# Nanobody designs against endoribonuclease YbeY

The target, bacterial endoribonuclease YbeY: MPKVQIRNLQRKMVDTEFLGKVASMVLNDNLASRKKKEISIALVDIKRMARLNEKFRRVKEPTDVLAFPLGGEFISTENLLGEVVVSVDKAEEQARERGHSLESELALLTVHGVLHLLGYTDEDEDKRKIMQDKEEKILHFFRIELSSERREINEREKE

The starting nanobody, numbered sequentially along its chain: QVQLVESGGGLVQPGGSLRLSCAASGFSLDYHNSYWVRQAPGKGPEWLSHMSAITFWTKYTDSVKGRFTISRDNAKNTLYLQMNSLKPDDTAVYYCVARSGMSGGKEYWGQGTQVTVSS

This is the structural model for those sequences.
Amino acid sequence: MPKVQIRNLQRKMVDTEFLGKVASMVLNDNLASRKKKEISIALVDIKRMARLNEKFRRVKEPTDVLAFPLGGEFISTENLLGEVVVSVDKAEEQARERGHSLESELALLTVHGVLHLLGYTDEDEDKRKIMQDKEEKILHFFRIELSSERREINEREKE
Amino acid sequence: QVQLVESGGGLVQPGGSLRLSCAASGFSLDYHNSYWVRQAPGKGPEWLSHMSAITFWTKYTDSVKGRFTISRDNAKNTLYLQMNSLKPDDTAVYYCVARSGMSGGKEYWGQGTQVTVSS
């Protein structure tokens, strides 16, 4: 079974056990073999997100989720697929804009980050649709439905 | 001056516990990969535990998993190793190591602290 480590590194209360189940479902649905692989997820505030983005990506602005797919340069990381960082502050902001709960937004961002660790991208419309379909499948399993209107509005703001 | 200083070693009976501390000065442990390494007499170094610079993901070698816990207090700029259920085979010099996040950053080593587990 894949291992998921989740750490809440910010003050807002978050159900990390639930998010761990979400991440595990993504891994179980998408791994061709159930190797002894691990992922790590950290829930952070906007300040830590901005520092991580600057330090490791050389981008000064915070974002909602970062995925660090890992090539294991050190023996202790040989089974680590990668690391995901989620900004709870950004998730809360986006949940309000999209009209669903913080927990639903955190689940979406978790799925998104883990899919990136698995090699999925959203760089073009076809790839984005594949990712979105997988996100919806996982979220539906947890009884989470996302508003199509809210996602469309968010995409326009990024343009 | 950049420095890592271990403390908390000593003599302990089998089954006992110790907590090692590693105080960093001259740099912040935040955003560094943190490690505990031990070297027993006549043996090569054994990398016991790792805490990730990014997510604080932790990993332990099988010989200490479930008995040892790595942790860090950023306010005190100190790394810890809680060691429980100690065995004579845990006798070694214990080193803390900090390595800057990505791209082959600087690696700092402490001087080590002796842990002896004996009746």
């Amino acid at each position: 079974m894949p291992k998921v480590q989740i750490r809440n590194l910010q003050r807002k209360m978050v159900d990390t056990e639930f998010l761990g189940k979400v991440a595990s479902m993504v891994l179980n649905d998408n791994l061709a073999s159930r190797k002894k692989k691990e992922i790590s997820i950290a829930l952070v505030d906007i300040k830590r997100m901005a520092r991580l983005n600057e330090k490791f990506r050389r981008v000064k602005e915070p974002t909602d989720v970062l995925a660090f797919p890992l090539g294991g340069e050190f023996i202790s990381t040989e089974n680590l697929l990668g690391e995901v960082v989620v900004s709870v502050d950004k998730a809360e902001e986006q949940a309000r804009e999209r009209g669903h709960s913080l927990e639903s937004e955190l689940a979406l961002l978790t799925v998104h980050g883990v899919l990136h660790l698995l090699g999925y991208t959203d760089e073009d419309e076809d790839k984005r649709k594949i990712m979105q379909d997988k996100e919806e499948k996982i979220l539906h399993f947890f009884r989470i439905e996302l508003s199509s209107e809210r996602r469309e509005i968010n995409e326009r703001e990024k343009e | 001056q950049v420095q890592l200083v271990e403390s908390g070693g000593g003599l302990v009976q089998p089954g006992g516990s110790l907590r090692l501390s590693c105080a960093a000065s001259g740099f912040s442990l935040d955003y560094h990969n943190s490690y505990w390494v031990r070297q027993a007499p006549g043996k090569g170094p054994e990398w016991l535990s790792h805490m990730s610079a990014i997510t604080f993901w932790t990993k332990y070698t099988d010989s200490v998993k479930g008995r040892f816990t790595i942790s860090r207090d950023n306010a005190k700029n100190t790394l810890y190793l809680q060691m429980n259920s100690l065995k004579p085979d845990d006798t070694a010099v214990y080193y803390c190591v900090a390595r800057s996040g990505m791209s082959g950053g600087k690696e700092y080593w402490g001087q080590g602290t002796q842990v002896t587990v004996s009746s």

All structures and binding effects described here were predicted by computation, not measured.

## CDR2 and the target's strands

The first design carried Ser52Gly + Thr55Ile. Both original CDR2 residues hydrogen-bonded to the target's Glu83, and Thr55 also bonded to target Ser40 and rested against Ala42. Predicted affinity was lower than for the parent sequence, the best design to that point. The complex could not be modelled reliably. Losing both hydroxyls near Glu83 was a plausible cause, though neither replacement could be blamed individually.

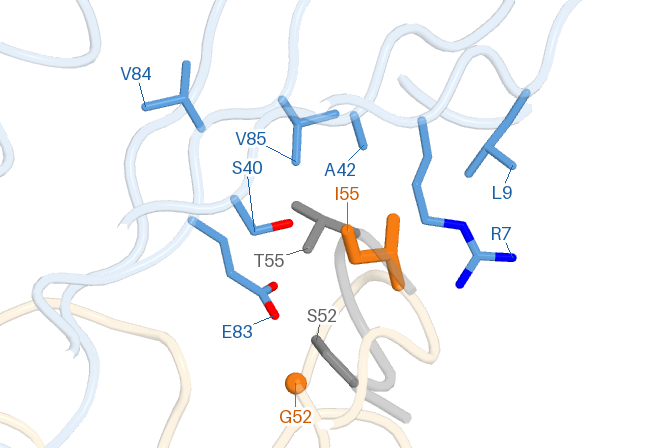
Ser52Gly + Thr55Ile near target Ser40, Ala42 and Glu83, with old side chains in gray, new ones in orange and target residues in blue. The close-ups each come from a single predicted structure, whose polar contacts are dashed; the text goes by what most predictions agree on, which may be fewer bonds.

Ser52Ile + Ser100Phe changed the serine bonded to target Glu83 and a CDR3 serine with no steady target contact. This design scored below the parent sequence, and its placement was uncertain. Isoleucine cannot donate a side-chain hydrogen bond to a carboxylate, which may have mattered, but Phe100 could also have contributed.

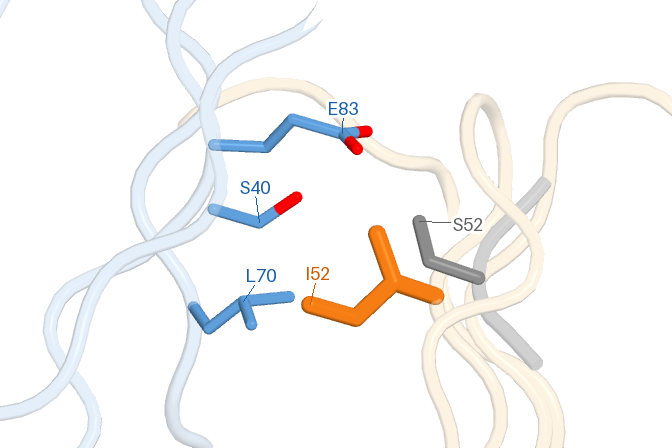
Ser52Ile beside target Ser40, Leu70 and Glu83.

In Asp30Gln + Trp57Leu, the original aspartate formed a salt bridge with target Arg48. The tryptophan lay against target Gln5, Ser40, Thr77 and Leu80 and hydrogen-bonded to Glu38. Predicted affinity was lower, and no dependable binding mode emerged. Removing either the charge or the broad ring could have been responsible.

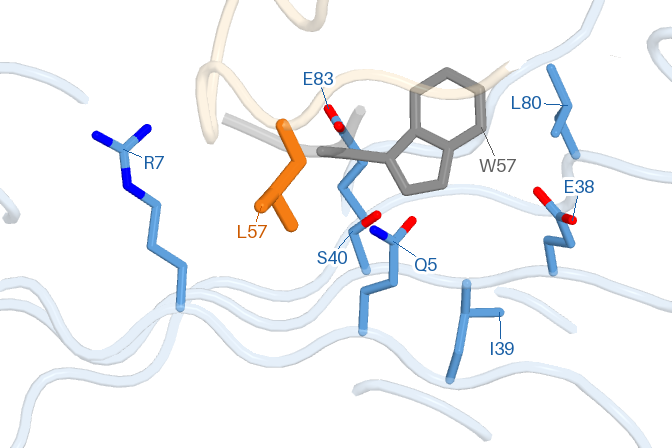
Trp57Leu among target Gln5, Glu38, Ser40 and Leu80.

Phe56Leu + Trp57Leu replaced that tryptophan together with its neighbour, which touched target Arg7, Leu9 and Arg48 and made a backbone hydrogen bond to Arg7. The design scored below the parent sequence, again without a trustworthy pose. Two leucines probably covered the target's strands less well than two flat aromatic rings.

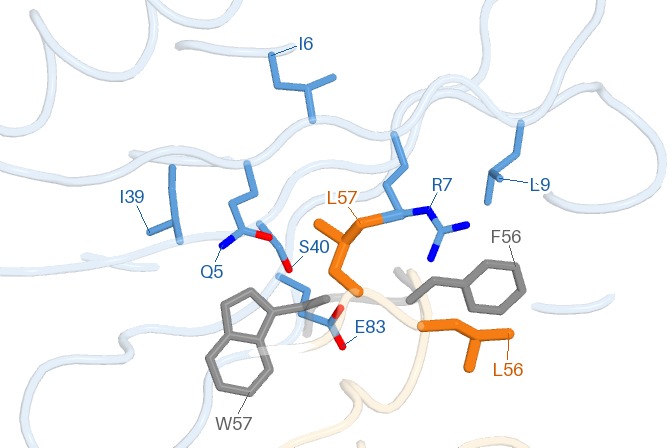
Phe56Leu + Trp57Leu near target Gln5, Arg7, Leu9 and Ser40.

## The helix contact and the CDR2 loop

Tyr31His changed a CDR1 residue that hydrogen-bonded to target Arg48 and leaned on Arg48, Arg51 and Leu52. Predicted affinity was about the same, and the parent sequence was kept. In a shifted pose, His31 touched target Lys55, while binder Asn33 and Tyr35 reached target Leu70. These gains may have offset losses that included the salt bridge from binder Asp30 to target Arg48.

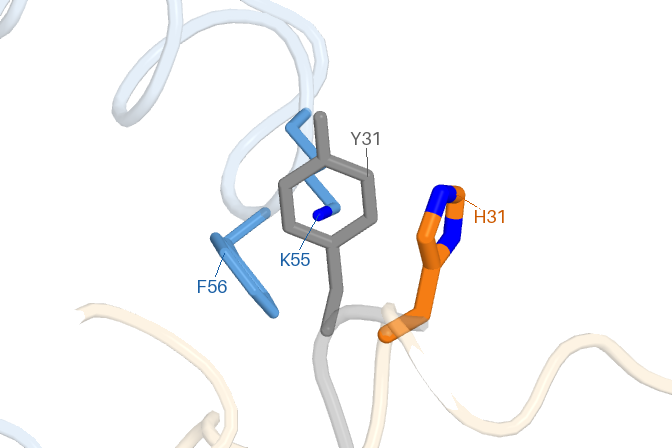
Tyr31His near target Lys55 and Phe56, with the old binder laid onto the new pose.

Thr55Trp put a large ring in place of the threonine that contacted target Ser40, Ala42 and Glu83. The design scored far below the parent sequence and could not be positioned with confidence. Tryptophan was probably too bulky for this site, and it also lacked the hydroxyl that had bonded to Ser40 and Glu83.

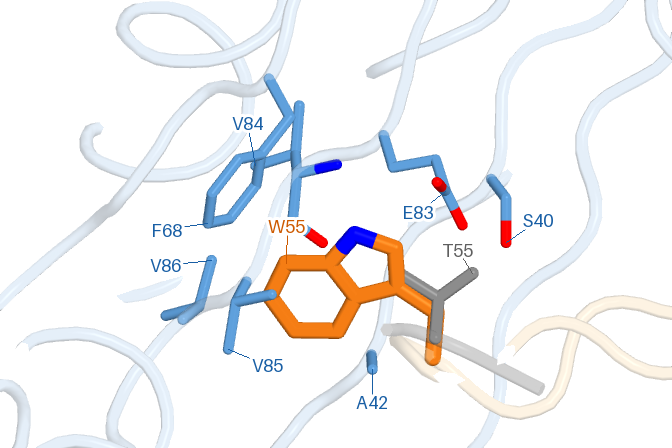
Thr55Trp laid onto the earlier design's pose, near target Ser40, Ala42, Phe68 and Glu83.

Tyr31Phe removed only the hydroxyl from the ring lying against target Arg48, Arg51 and Leu52. The modelled interface improved, and this design became the parent sequence. Phe31 gave up the hydrogen bond to Arg48 but extended its contacts to target Lys55 and Phe56, and binder Asp30 gained a salt bridge with target Arg51. A fully nonpolar ring seemed to suit this helical patch better than tyrosine or histidine did.

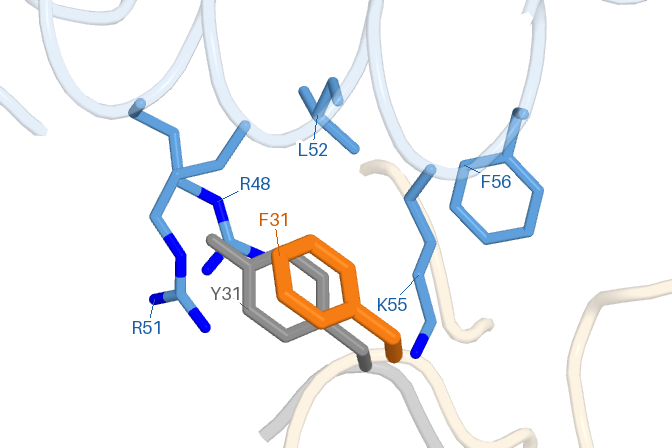
Tyr31Phe against target Arg48, Arg51, Leu52, Lys55 and Phe56.

Thr55Ser took a methyl group from the threonine touching target Ser40, Ala42 and Glu83. Predicted affinity was much lower. Ser55 still hydrogen-bonded to Glu83 but lost Ser40 and Ala42, and as the pose moved, binder Asp30 and Phe31 both left target Arg48. The methyl probably helped seat the loop, so a hydroxyl alone was insufficient.

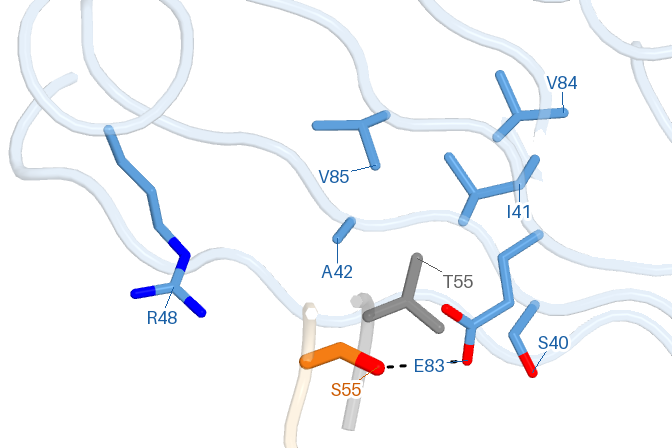
Thr55Ser beside target Ser40, Ala42 and Glu83.

Ser52Phe exchanged the serine bonded to target Glu83 for an aromatic residue. The modelled interface deteriorated sharply. Phe52 reached target Ser40, Leu80 and Glu83, but the pose shifted and binder Trp57 lost its hold on target Glu38, Ser40 and Leu80. The new ring apparently competed for surface the tryptophan had already occupied, while giving up serine's hydrogen bond.

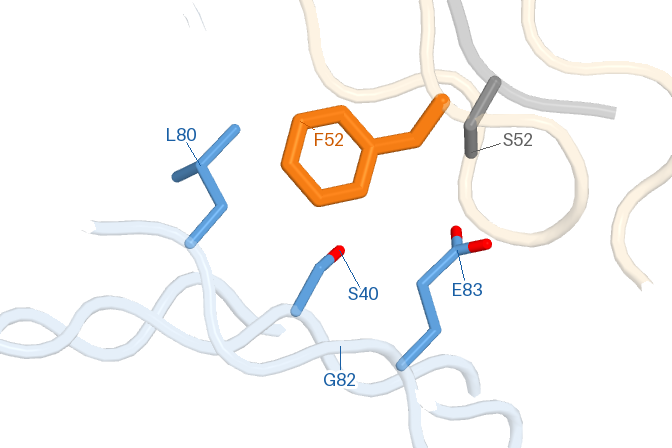
Ser52Phe near target Ser40, Leu80, Gly82 and Glu83.

Trp57Gln altered only the tryptophan spanning target Gln5, Glu38, Ser40, Thr77 and Leu80. This design scored far below the parent sequence, with no reliable placement on the target. Glutamine can donate hydrogen bonds but has no broad, rigid face. Together with the leucine-containing designs, the result suggested that the site depended on the large ring.

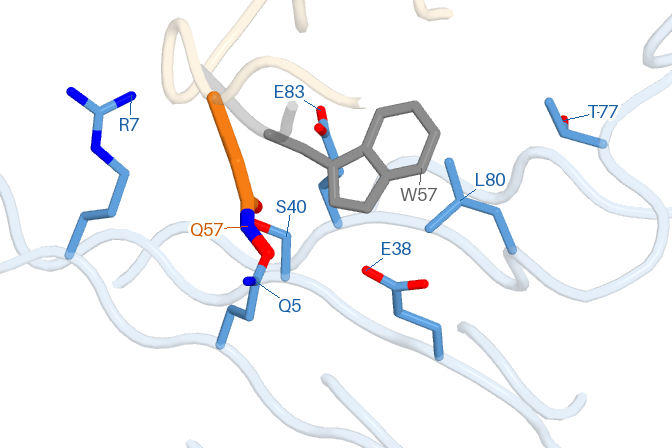
Trp57Gln among target Gln5, Glu38, Ser40, Thr77 and Leu80.

## CDR1 position 35 and CDR2

Tyr35Arg + Thr58Ile replaced a tyrosine with no steady target contact and a threonine that made a backbone hydrogen bond to target Gln5. Predicted affinity was higher, and both replacements entered the parent sequence. In a new pose, Arg35 formed a salt bridge with target Glu73, bonded to the Ile75 backbone and touched Thr77, while Ile58 made no lasting contact.

Binder Pro45, Trp47 and His50 also met this target loop, although Asp30 and Phe31 lost target Arg48. A long, positive side chain plausibly suited the acidic Glu73, but this design alone could not divide the credit between the replacements.

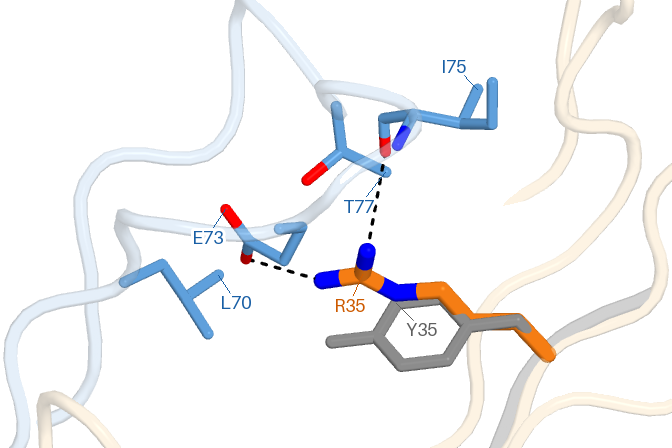
Tyr35Arg near target Leu70, Glu73, Ile75 and Thr77, with the old binder laid onto the new pose.

Ser52Phe was tried on this new parent sequence, where the serine still bonded to target Glu83. The design scored below it. Phe52 contacted target Leu70, Leu80, Gly82 and Glu83, and the backbone of binder Ala53 and Ile54 bonded to Glu83. However, binder Phe56 lost its bond to target Arg7, and Arg35 left target Thr77. As before, fitting the ring seemed to disturb contacts elsewhere.

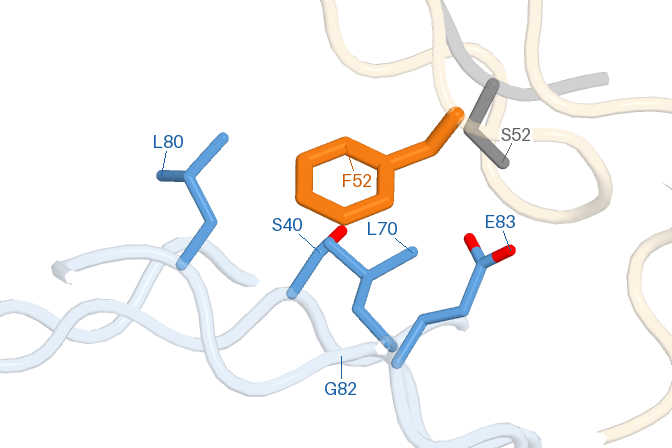
Ser52Phe among target Ser40, Leu70, Leu80, Gly82 and Glu83.

Phe56Leu, now on its own, replaced the ring lying against target Arg7, Leu9 and Arg48. Predicted affinity was far lower. Leu56 kept the backbone hydrogen bond to Arg7 but none of the ring's packing. Binder Asp30 and Phe31 regained target Arg48, whereas Arg35 lost target Glu73 and Ile75. The aromatic ring may have helped hold the binder in an orientation that served those distant loop contacts.

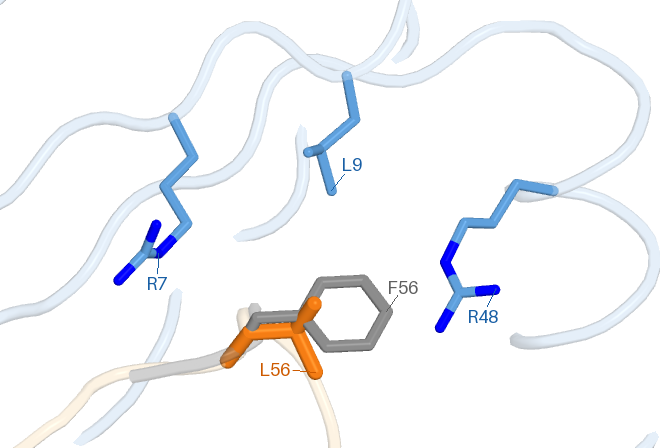
Phe56Leu beside target Arg7, Leu9 and Arg48.

Ile54Val shortened a residue that touched target Phe68 and made a backbone hydrogen bond to target Arg48. This design scored above the parent sequence and took its place. Val54 lost that bond but nestled against target Leu52, Phe56 and Phe68. Binder Ala53 also reached target Phe56, and binder Asp30 gained a salt bridge with target Lys55. The smaller branched side chain probably let CDR2 settle more closely into this hydrophobic patch.

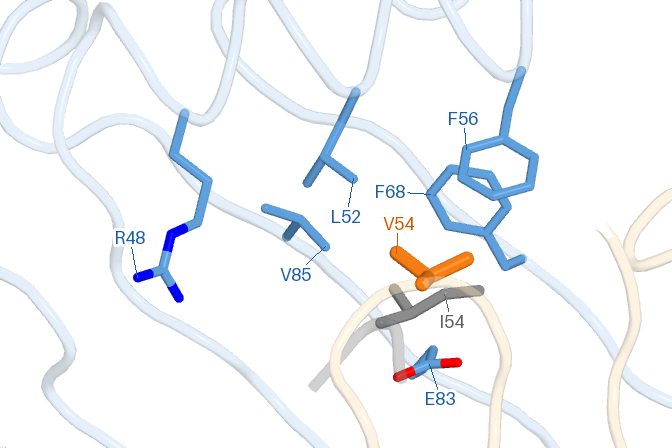
Ile54Val near target Arg48, Leu52, Phe56 and Phe68.

## The target's Glu73 loop and Glu83 strand

Arg35Tyr restored the starting residue in place of the arginine, which formed a salt bridge with target Glu73 and a hydrogen bond to Thr77. The modelled interface deteriorated greatly. Tyr35 touched target Ile75 and Thr77 but made neither polar interaction, and binder Arg99 lost its contact with target Glu73 and its bond to the Gly72 backbone. Because Ile58 remained, this design isolated the value of Arg35, whose charge likely anchored the loop.

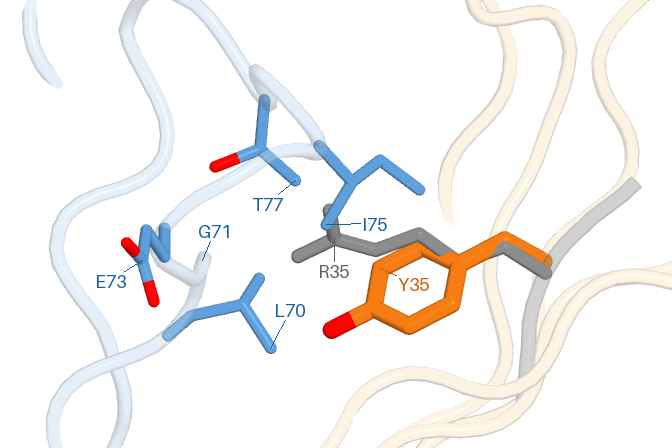
Arg35Tyr near target Gly71, Glu73, Ile75 and Thr77.

Thr55Ser was revisited with the threonine now bonded to target Arg7 and Glu83 and resting against Ala42. Once again, predicted affinity was much lower. Ser55 retained only the bond to Glu83, and binder Asp30 lost its backbone bond to target Lys55, although binder Phe56 recovered one to Arg7. Serine had lost the Ala42 contact in both settings, which supported a packing role for threonine's methyl group.

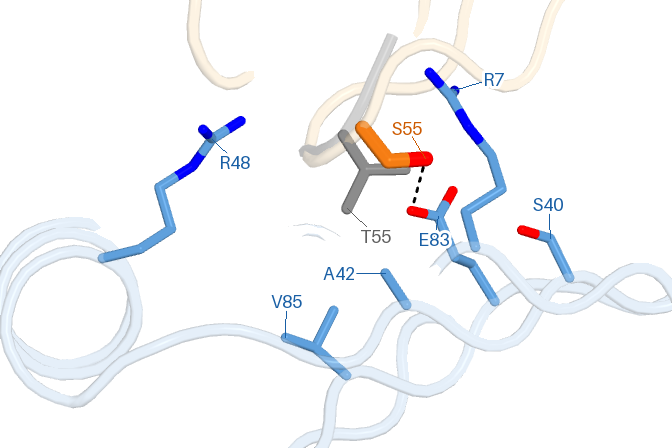
Thr55Ser beside target Arg7, Ser40, Ala42 and Glu83.

Glu107Ile changed a CDR3 glutamate that lay against target Glu73 and hydrogen-bonded to the backbone of target Phe74. The design scored below the parent sequence. Ile107 touched Phe74 without that bond, while binder Arg35 lost its packing against Glu73 and Arg99 its packing against target Gly72. Despite sitting near another acidic residue, the glutamate seemed to support a polar network that a hydrophobic contact could not replace.

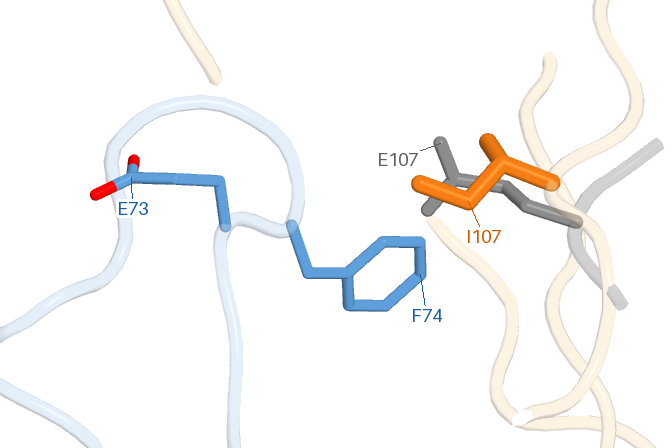
Glu107Ile beside target Glu73 and Phe74.

## The resulting complex

The best design overall carried Tyr31Phe + Tyr35Arg + Ile54Val + Thr58Ile. Its predicted affinity was far higher than that of the starting nanobody, and its interface was modelled with confidence.

Its sequence: QVQLVESGGGLVQPGGSLRLSCAASGFSLDFHNSRWVRQAPGKGPEWLSHMSAVTFWIKYTDSVKGRFTISRDNAKNTLYLQMNSLKPDDTAVYYCVARSGMSGGKEYWGQGTQVTVSS

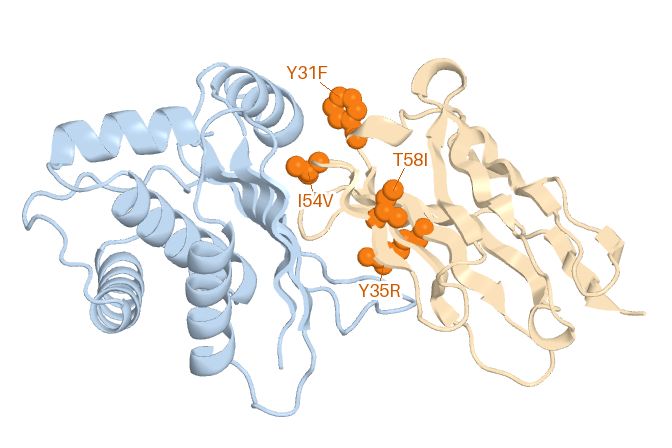
The whole final complex, with the target in pale blue, the binder in pale orange and side chains that differ from the start as orange spheres.

## What the predictions favor against YbeY

Along the target's strands, the predictions favored a precisely shaped CDR2. Binder position 52 suited a small serine bonded to target Glu83. Position 55 needed threonine, with a hydroxyl for hydrogen bonding and a methyl near target Ala42. Position 57 needed tryptophan's broad ring, which ended up across target Glu38, Ile39, Ser40, Leu80 and Gly82. Phenylalanine was preferred to leucine at binder position 56, although it had no steady contact in the final model.

Near the target's helix, the models favored nonpolar side chains: phenylalanine at binder position 31, beside target Lys55, and a compact valine at 54, against target Leu52, Phe56 and Phe68. At the target's loop they favored charged residues, with binder Arg35 paired to target Glu73 and binder Glu107 bonded to the Phe74 backbone. Ile58 was carried along without evidence of a benefit of its own.

The changes to avoid, according to these predictions, were bulk at binder positions 52 and 55, loss of the methyl at 55, smaller nonaromatic residues at 56 and 57, and trading the polar interactions at 35 and 107 for hydrophobic contact.